The target is a DUF4279 domain-containing protein from Comamonas.

Target sequence: MLISVQIFMQGDSLHPQEITEQIGISPTYAYAMGEKWMTGQGAIRSRPTGLWRWGISDEYDDAALISIVKRFCQPLSLCACSISEISGVERTWIDIFICKEMAEGDSSEVAFNLDSVSLKALCALNLPLEFTTSVIRAKS

Starting minibinder: MFDEKLEKLFDFFLSASNHESYALAYIVYKAKREPNPDSSDVRQYLDQADEIEVTDPELADVVADFKAYLRELLAELEAEEAQ

Predicted starting complex, target first:
């Protein structure tokens, strides 16, 4: 299984470099609205809004989720600014993503655990928390 | 298998924050972790990617890039395995 814990910031007036300076964390992926990029087939696309994203991804087990949440929350907890109130950012949220691959006949259920320490650390960030799960069939 | 293209695809698919893009990120992740893929591995990745319905045009372009990468790799592996 893959797990990813990420913070997302979106907004039409979002300035990625200003966010990086205020938070003190380099994003894993960021762009401003209208920024051009080229597809592998040569098409030119324009970003429909601004994005700033940082997160931690790892192979999931019960210990990995607790460890990821601690590593995710620690640098954000050190931020001197209010993360929910950064200029130009229209929406800020945390997403926990889990993807399971299942063989034929396996349960499609996704189960995971967070301890009270991890829940308190997430709560202290005072941001919306979303969970996204995907189940993909194993191919033979 | 380390490949800068797979790293860029992984970062892109993780940034869309939706079910389809995340499922594609997982397939890229499996490809990244396999040090010595064979044609069966790559065919599995393609079959899984083909099952993901993509309606966003920007996402569809990047998915096409990923599938083209896998098809080229599959052709190379099949040629080697035929020897």
């Amino acid at each position: 299984m893959l797990i990813s814990v990420q913070i997302f910031m979106q907004g039409d007036s979002l300035h990625p470099q200003e966010i990086t300076e205020q938070i003190g964390i380099s994003p894993t992926y960021a762009y401003a609205m209208g920024e051009k990029w080229m597809t592998g087939q040569g098409a030119i696309r324009s970003r429909p809004t601004g994005l700033w994203r940082w997160g931690i991804s790892d192979e999931y087990d019960d210990a990995a989720l607790i460890s990821i949440v601690k590593r995710f929350c620690q640098p954000l907890s050190l931020c001197a600014c209010s993360i929910s109130e950064i200029s130009g950012v229209e929406r800020t949220w945390i997403d926990i993503f889990i993807c399971k691959e299942m063989a034929e006949g396996d349960s499609s259920e996704v189960a995971f655990n967070l301890d009270s320490v991890s829940l308190k650390a997430l709560c202290a960030l005072n941001l919306p928390l979303e969970f996204t799960t995907s189940v993909i069939r194993a191919k033979s | 298998m380390f490949d800068e293209k797979l790293e860029k695809l992984f970062d892109f698919f993780l940034s869309a924050s939706n079910h389809e893009s995340y499922a594609l990120a997982y397939i890229v992740y499996k490809a990244k972790r396999e040090p010595n893929p064979d044609s069966s591995d790559v065919r599995q990745y393609l079959d899984q990617a083909d099952e993901i319905e993509v309606t966003d045009p920007e996402l569809a372009d990047v998915v096409a890039d990923f599938k083209a990468y896998l098809r080229e790799l599959l052709a190379e592996l099949e040629a080697e395995e035929a020897q």

All structures and effects described here come from computation, and none has been measured in an experiment.

The first variant carries Y26F, in the binder's second helix. The tyrosine lies against the target's L2, C99, E101 and I136 and forms a hydrogen bond with E101. The modelled interface deteriorates, and the binder can no longer be placed with confidence. Phenylalanine differs only in lacking the hydroxyl, so the bond to E101 probably matters in its own right. The starting design remains the running best.

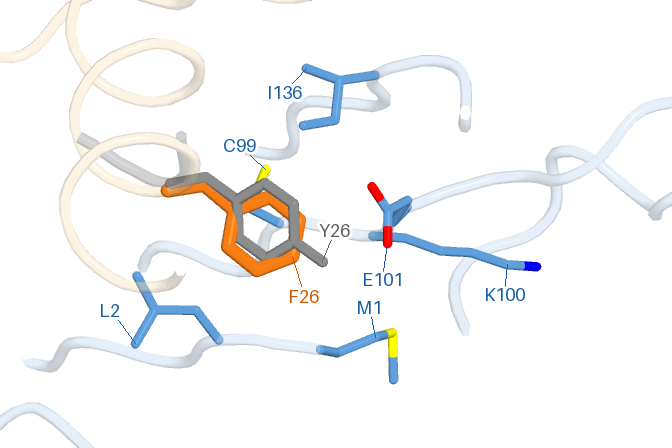
Y26F among target residues L2, C99, E101 and I136, with the old side chain in gray, the new one in orange and the target in blue. Each close-up shows one of several predicted models, with close polar atoms joined by dashes; the discussion ignores those that don't recur across predictions.

F10T changes a phenylalanine in the first helix that rests on the target's L2 and S57. This variant comes out far behind in the prediction, with no reliable docking position. Threonine is probably too small and polar to cover the same surface, and its branch close to the backbone is a poor fit for a helix.

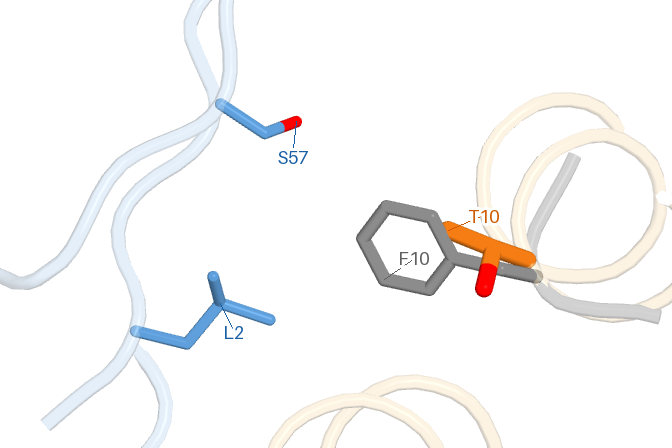
F10T, overlaid on the earlier pose, beside target L2 and S57.

Next door, D11Q replaces an aspartate whose contact with the target is a backbone hydrogen bond to R53. The modelled interface improves. Glutamine keeps that bond, adds another to R53 and reaches the target's Y29, while the binder's F12 picks up target W37. The extra length of the side chain seems to be worth more than a negative charge near the arginine. This variant becomes the running best.

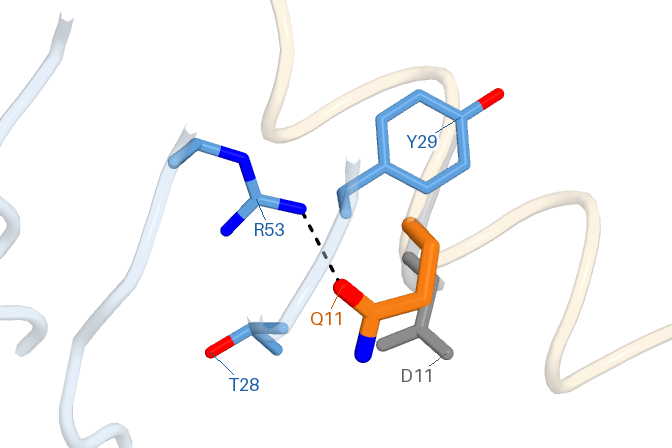
D11Q with target T28, Y29 and R53.

The next variant combines Q11S, F12L and D65H. Q11 and F12 make the contacts just described, while D65, in the fourth helix, sits against target T39 and G40 and hydrogen bonds to Q41 and the G40 backbone. The result is far inferior by the score, and the binder's placement becomes uncertain. Serine likely lacks glutamine's reach, but the loss cannot be assigned to any one of the three mutations.

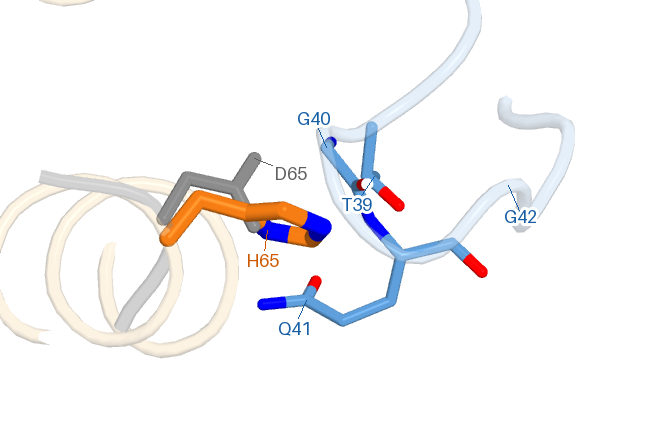
D65H, overlaid on the earlier pose, near target T39, G40, Q41 and G42.

Y22E alters a second-helix tyrosine that lies across the target's D95, F97 and T132 and hydrogen bonds to Q6 and D95. It is predicted to be very harmful, leaving no trustworthy model of the complex. Glutamate removes the ring and would bring a negative charge close to D95, both plausible reasons for the drop.

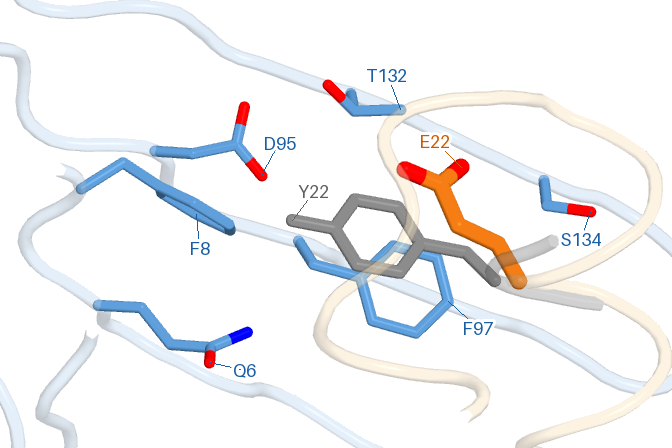
Y22E with target Q6, F8, D95, F97, T132 and S134.

In the loop between the first two helices, N18L replaces an asparagine that only grazes target T132. The variant comes out behind in the prediction. Leucine finds no lasting partner, and although the binder's S15 gains a hydrogen bond to target R53, Y22 loses its bond to Q6 and its packing against D95. The asparagine may help shape the loop that positions its neighbors.

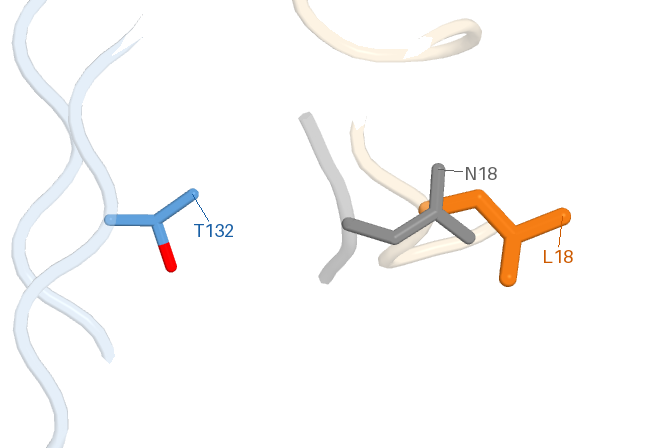
N18L beside target T132.

E51V changes a third-helix glutamate that lies alongside the target's K139 and forms a salt bridge with it. The modelled interface deteriorates. Valine makes no consistent contact, and the binder's Q44 and Q48 also lose contacts with K139. The charge pair probably holds this flexible lysine where the two glutamines can reach it.

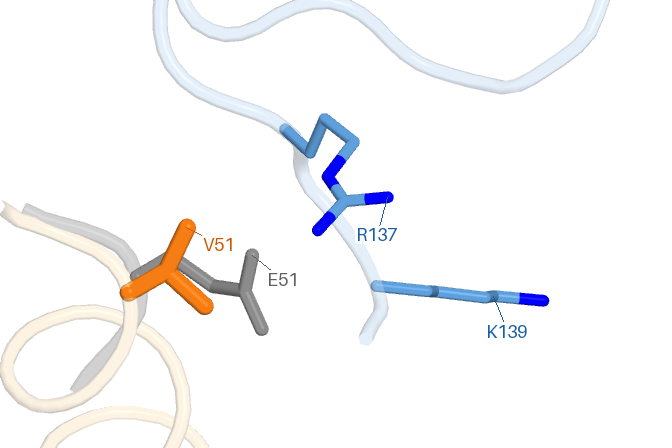
E51V with target R137 and K139.

Y22H puts a smaller ring in place of the tyrosine that contacts target Q6, D95, F97 and T132. This variant is inferior by the score. Histidine still meets F97 and T132 but loses Q6 and D95, and the binder's S17 slips off target F8. The loss is milder than with glutamate, which suggests that a ring does part of the job and tyrosine's length and hydroxyl do the rest.

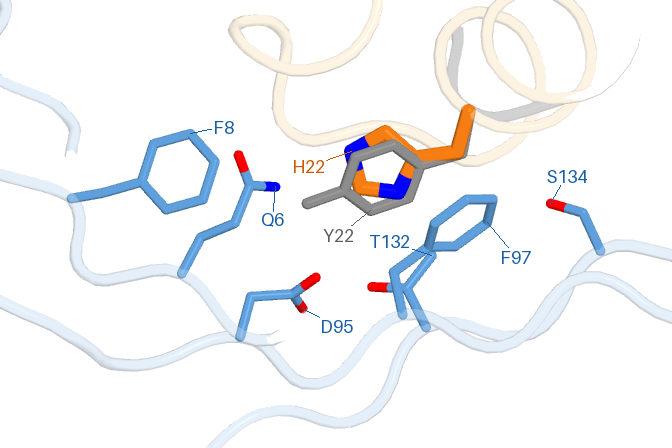
Y22H with target Q6, F8, D95, F97, T132 and S134.

Y22I, Y26L and K30N together rework one face of the second helix. The tyrosines cover the target's strands from Q6 and D95 across to L2 and E101, and K30 forms a salt bridge with E101. The modelled interface deteriorates sharply, and no convincing docked arrangement remains. Their separate effects are unknown, but two rings, their hydrogen bonds and a charge pair are all removed at once.

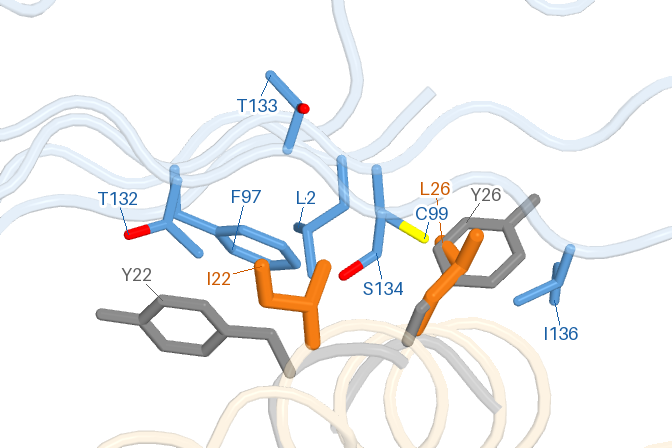
Y22I and Y26L, overlaid on the earlier pose, with target L2, F97, C99, T132, S134 and I136.

S15T adds a methyl group to a first-helix serine that touches the target's Y29. The mutation is predicted to be harmful. Threonine keeps that contact and adds one with target L51, so the contacts alone do not explain the result. A branched side chain may be awkward at this point in the helix.

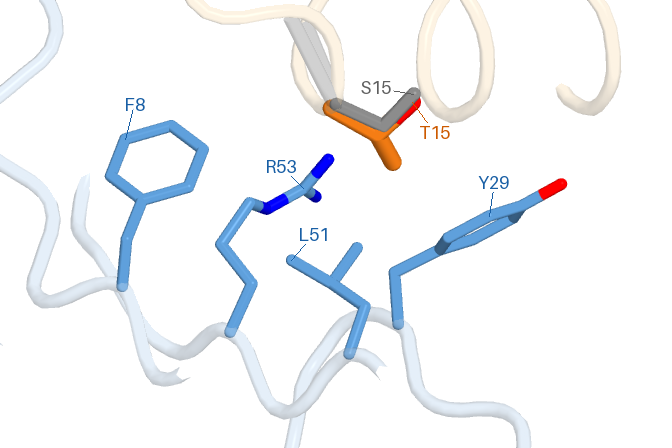
S15T with target F8, Y29, L51 and R53.

D65Q lengthens and neutralizes the aspartate that sits against target T39 and G40 and hydrogen bonds to G40 and Q41. It comes out behind in the prediction. Glutamine retains only a touch on G40, with neither hydrogen bond. The short carboxylate seems better matched to the polar groups of this target loop.

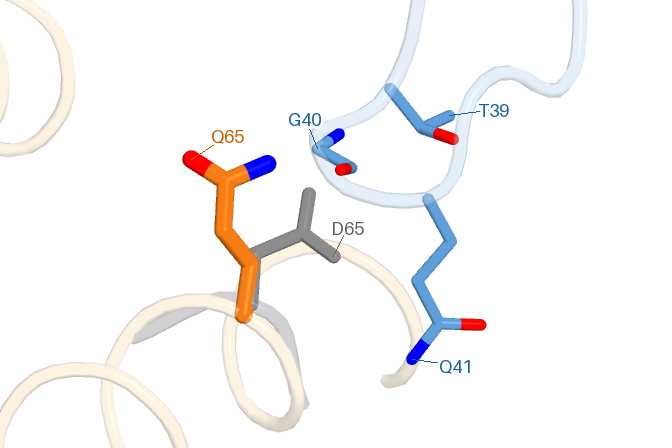
D65Q with target T39, G40 and Q41.

Another variant brings together F12L, S15L and Y22T. In the running best, F12 rests on target W37, S15 on target Y29, and Y22 on D95, F97 and T132. The combination is far inferior by the score, and where the binder sits is unclear. Losing Y22 is a reasonable suspect given the earlier variants, though the other two mutations may contribute.

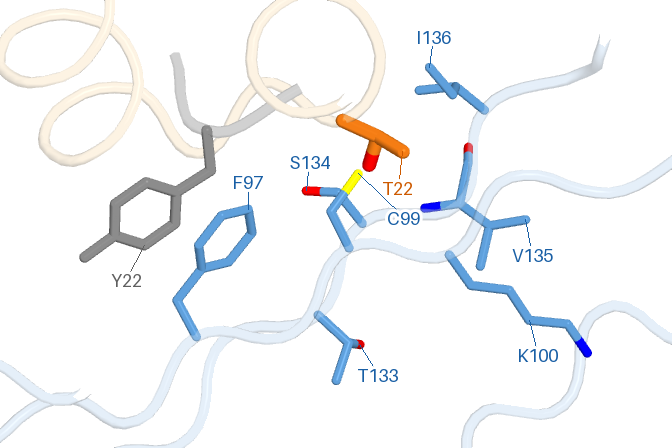
Y22T, overlaid on the earlier pose, near target F97, C99, S134 and I136.

Y26K offers a positive charge in place of the tyrosine that bonds to target E101 and contacts L2, C99 and I136. The variant falls far behind in the prediction and has no dependable binding position. Lysine could in principle pair with E101, but a thin, flexible chain is probably a poor cover for the hydrophobic patch. That the loss exceeds phenylalanine's suggests the ring counts as well as the hydroxyl.

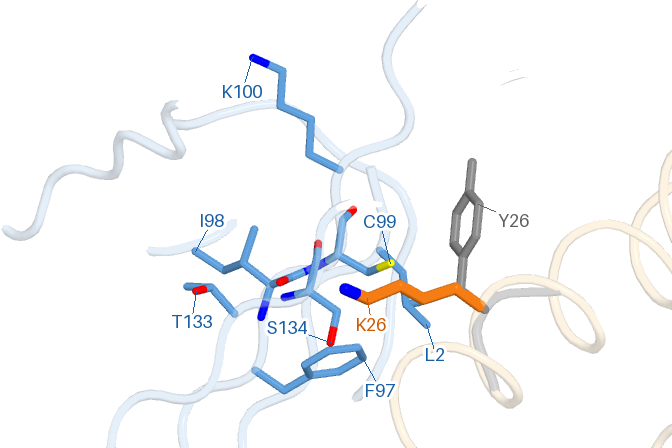
Y26K, overlaid on the earlier pose, near target L2, F97, C99 and S134.

S15I places a hydrophobic side chain where serine meets the target's Y29. The modelled interface deteriorates badly, and the binder cannot be docked with any certainty. Isoleucine branches like threonine but is larger and has no hydroxyl, so the two results together suggest a tight spot that prefers a small polar residue.

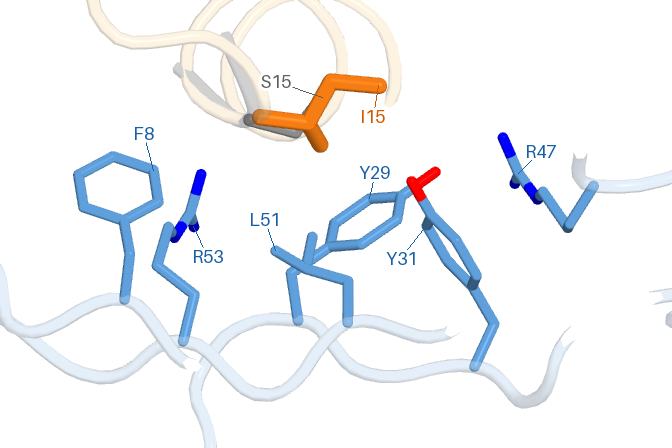
S15I with target F8, Y29, Y31, R47, L51 and R53.

I52A trims an isoleucine, in the loop after the third helix, that has no persistent contact with the target. It is predicted to be harmful. Alanine makes no contact either. The binder's E51 loses its packing against K139, while F12 gains packing with target Y29 and K30 with E101. These shifts give no clear explanation, though the isoleucine may support the binder's own fold.

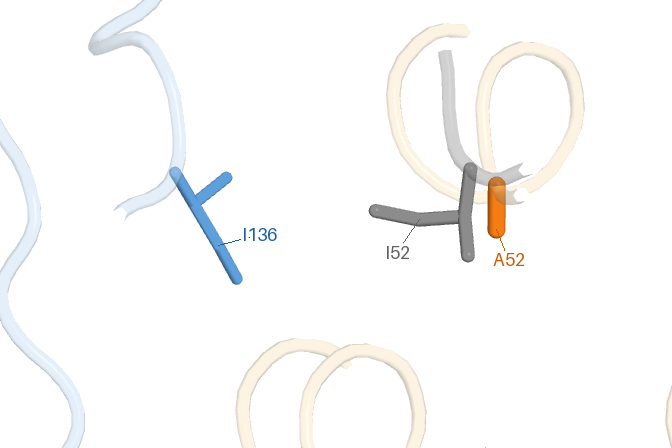
I52A with target I136.

L14M, A23L and Y29F arrive together. L14, in the first helix, touches target F97. In the second helix, A23 only brushes F97, C99, S134 and I136, and the binder's Y29 lies against target L2 and E59. The variant is superior by the score and becomes the running best.

M14 makes a backbone hydrogen bond to target Q6, L23 settles against S134 and I136, and F29 adds D58 to its predecessor's contacts. Elsewhere in the binder, I27 reaches I136 and S15 bonds to R53, while Y22 and Q48 lose their bonds to Q6 and E101. Fuller hydrophobic coverage of the target's strands is a plausible cause, but no single mutation can take the credit.

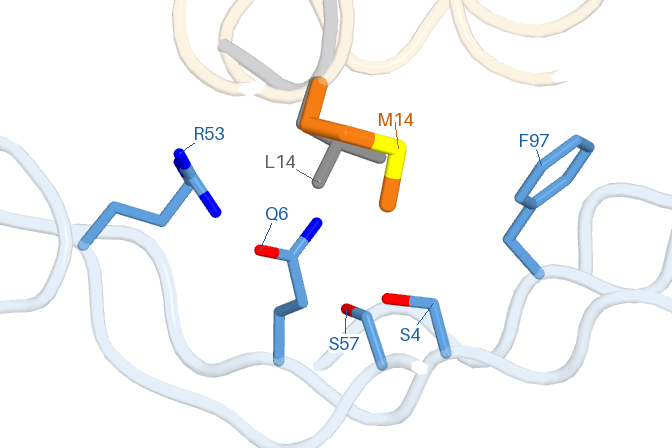
L14M with target S4, Q6, R53, S57 and F97.

Q44N shortens a third-helix glutamine that lies against target K139 and hydrogen bonds to its backbone. The mutation is predicted to be harmless, with about the same result as the running best. Asparagine keeps both contacts, and the binder's Q48 regains its bond to E101. Either amide appears to serve, and Q44 is retained.

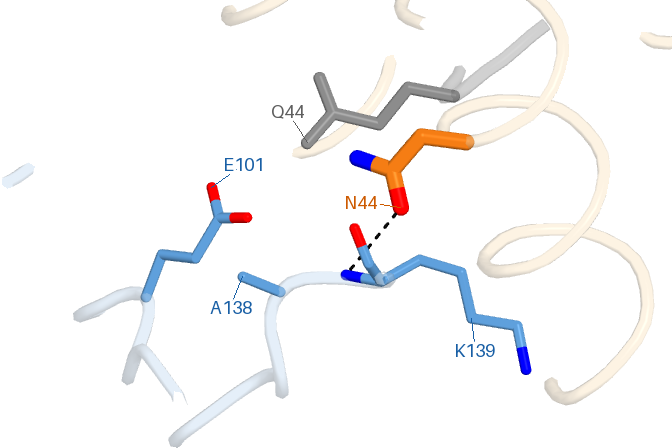
Q44N with target E101, A138 and K139.

E51P, D61Y and D65L remove three acidic residues from the binder. E51 pairs with target K139, D61 touches T39 and pairs with R45, and D65 bonds to the G40 backbone. The variant comes out behind in the prediction. Proline has no stable contact, Y61 lies against A43 and R45, and L65 against T39 and Q41. The first helix also loses contacts with target Q6, R53 and S57. The new packing apparently fails to make up for two salt bridges and a hydrogen bond, although the mutations' shares cannot be separated.

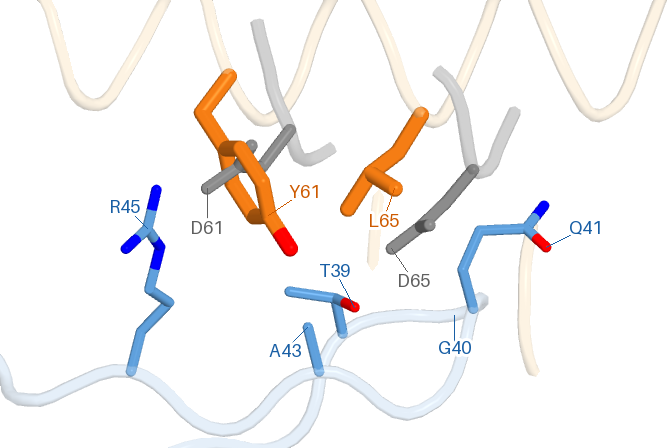
D61Y and D65L with target T39, G40, Q41, A43 and R45.

F12E puts a charge in the first helix where phenylalanine rests on the target's W37. The modelled interface improves. Glutamate forms a salt bridge with target R47 and both contacts and hydrogen bonds to target Y29. Around it, the binder's S17, E58 and D61 gain packing against D95, P48 and W37 respectively, while F10, S15 and E58 give up packing against S57, Y29 and W37. An arginine and a tyrosine hydroxyl are natural partners for a carboxylate, which probably explains why it outdoes the ring. This variant becomes the running best.

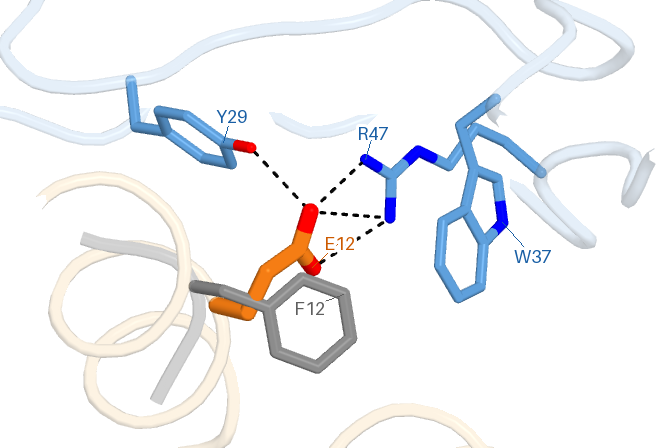
F12E with target Y29, W37 and R47.

The best design overall carries D11Q, F12E, L14M, A23L and Y29F. It is far superior to the start by the score, and its interface is predicted with confidence.

Final sequence: MFDEKLEKLFQEFMSASNHESYLLAYIVFKAKREPNPDSSDVRQYLDQADEIEVTDPELADVVADFKAYLRELLAELEAEEAQ

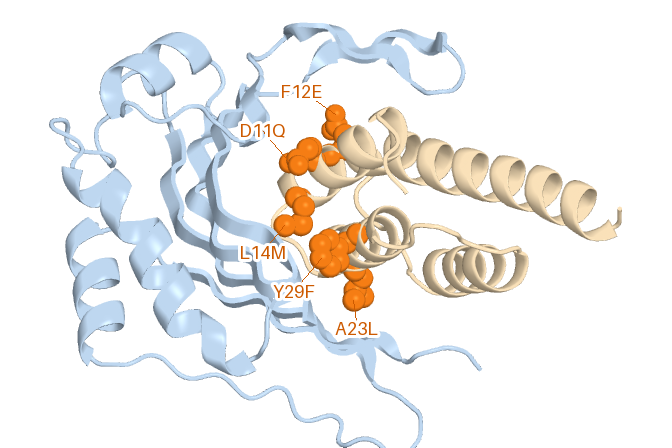
The whole final complex, with the target in pale blue, the binder in pale orange and the side chains that differ from the start as orange spheres.

For this target, the predictions favor a helix that lays two tyrosines across the strands. Binder Y22 covers F97 and bonds to D95, while Y26 covers L2, C99 and I136 and bonds to E101, which also pairs with K30. Every variant that replaces either tyrosine does worse. Hydrophobic residues at binder positions 23, 27 and 29 extend this surface, though L23 and F29 are supported only as a group with M14.

On the first helix, the predictions favor polar side chains that reach the target's Y29, R47 and R53: glutamine at 11, glutamate at 12 and a small serine at 15. At the edges, they favor short or medium acidic residues, with E51 facing target K139, D61 facing R45 and D65 facing the loop at G40. Position 44 accepts either glutamine or asparagine.

The changes to avoid are branched side chains at 15 and swaps of those edge acids for neutral or hydrophobic residues. Binder F10, N18 and I52 are also best left alone: they make no steady target contact in the final model, yet the one replacement tried at each is predicted to weaken the interface.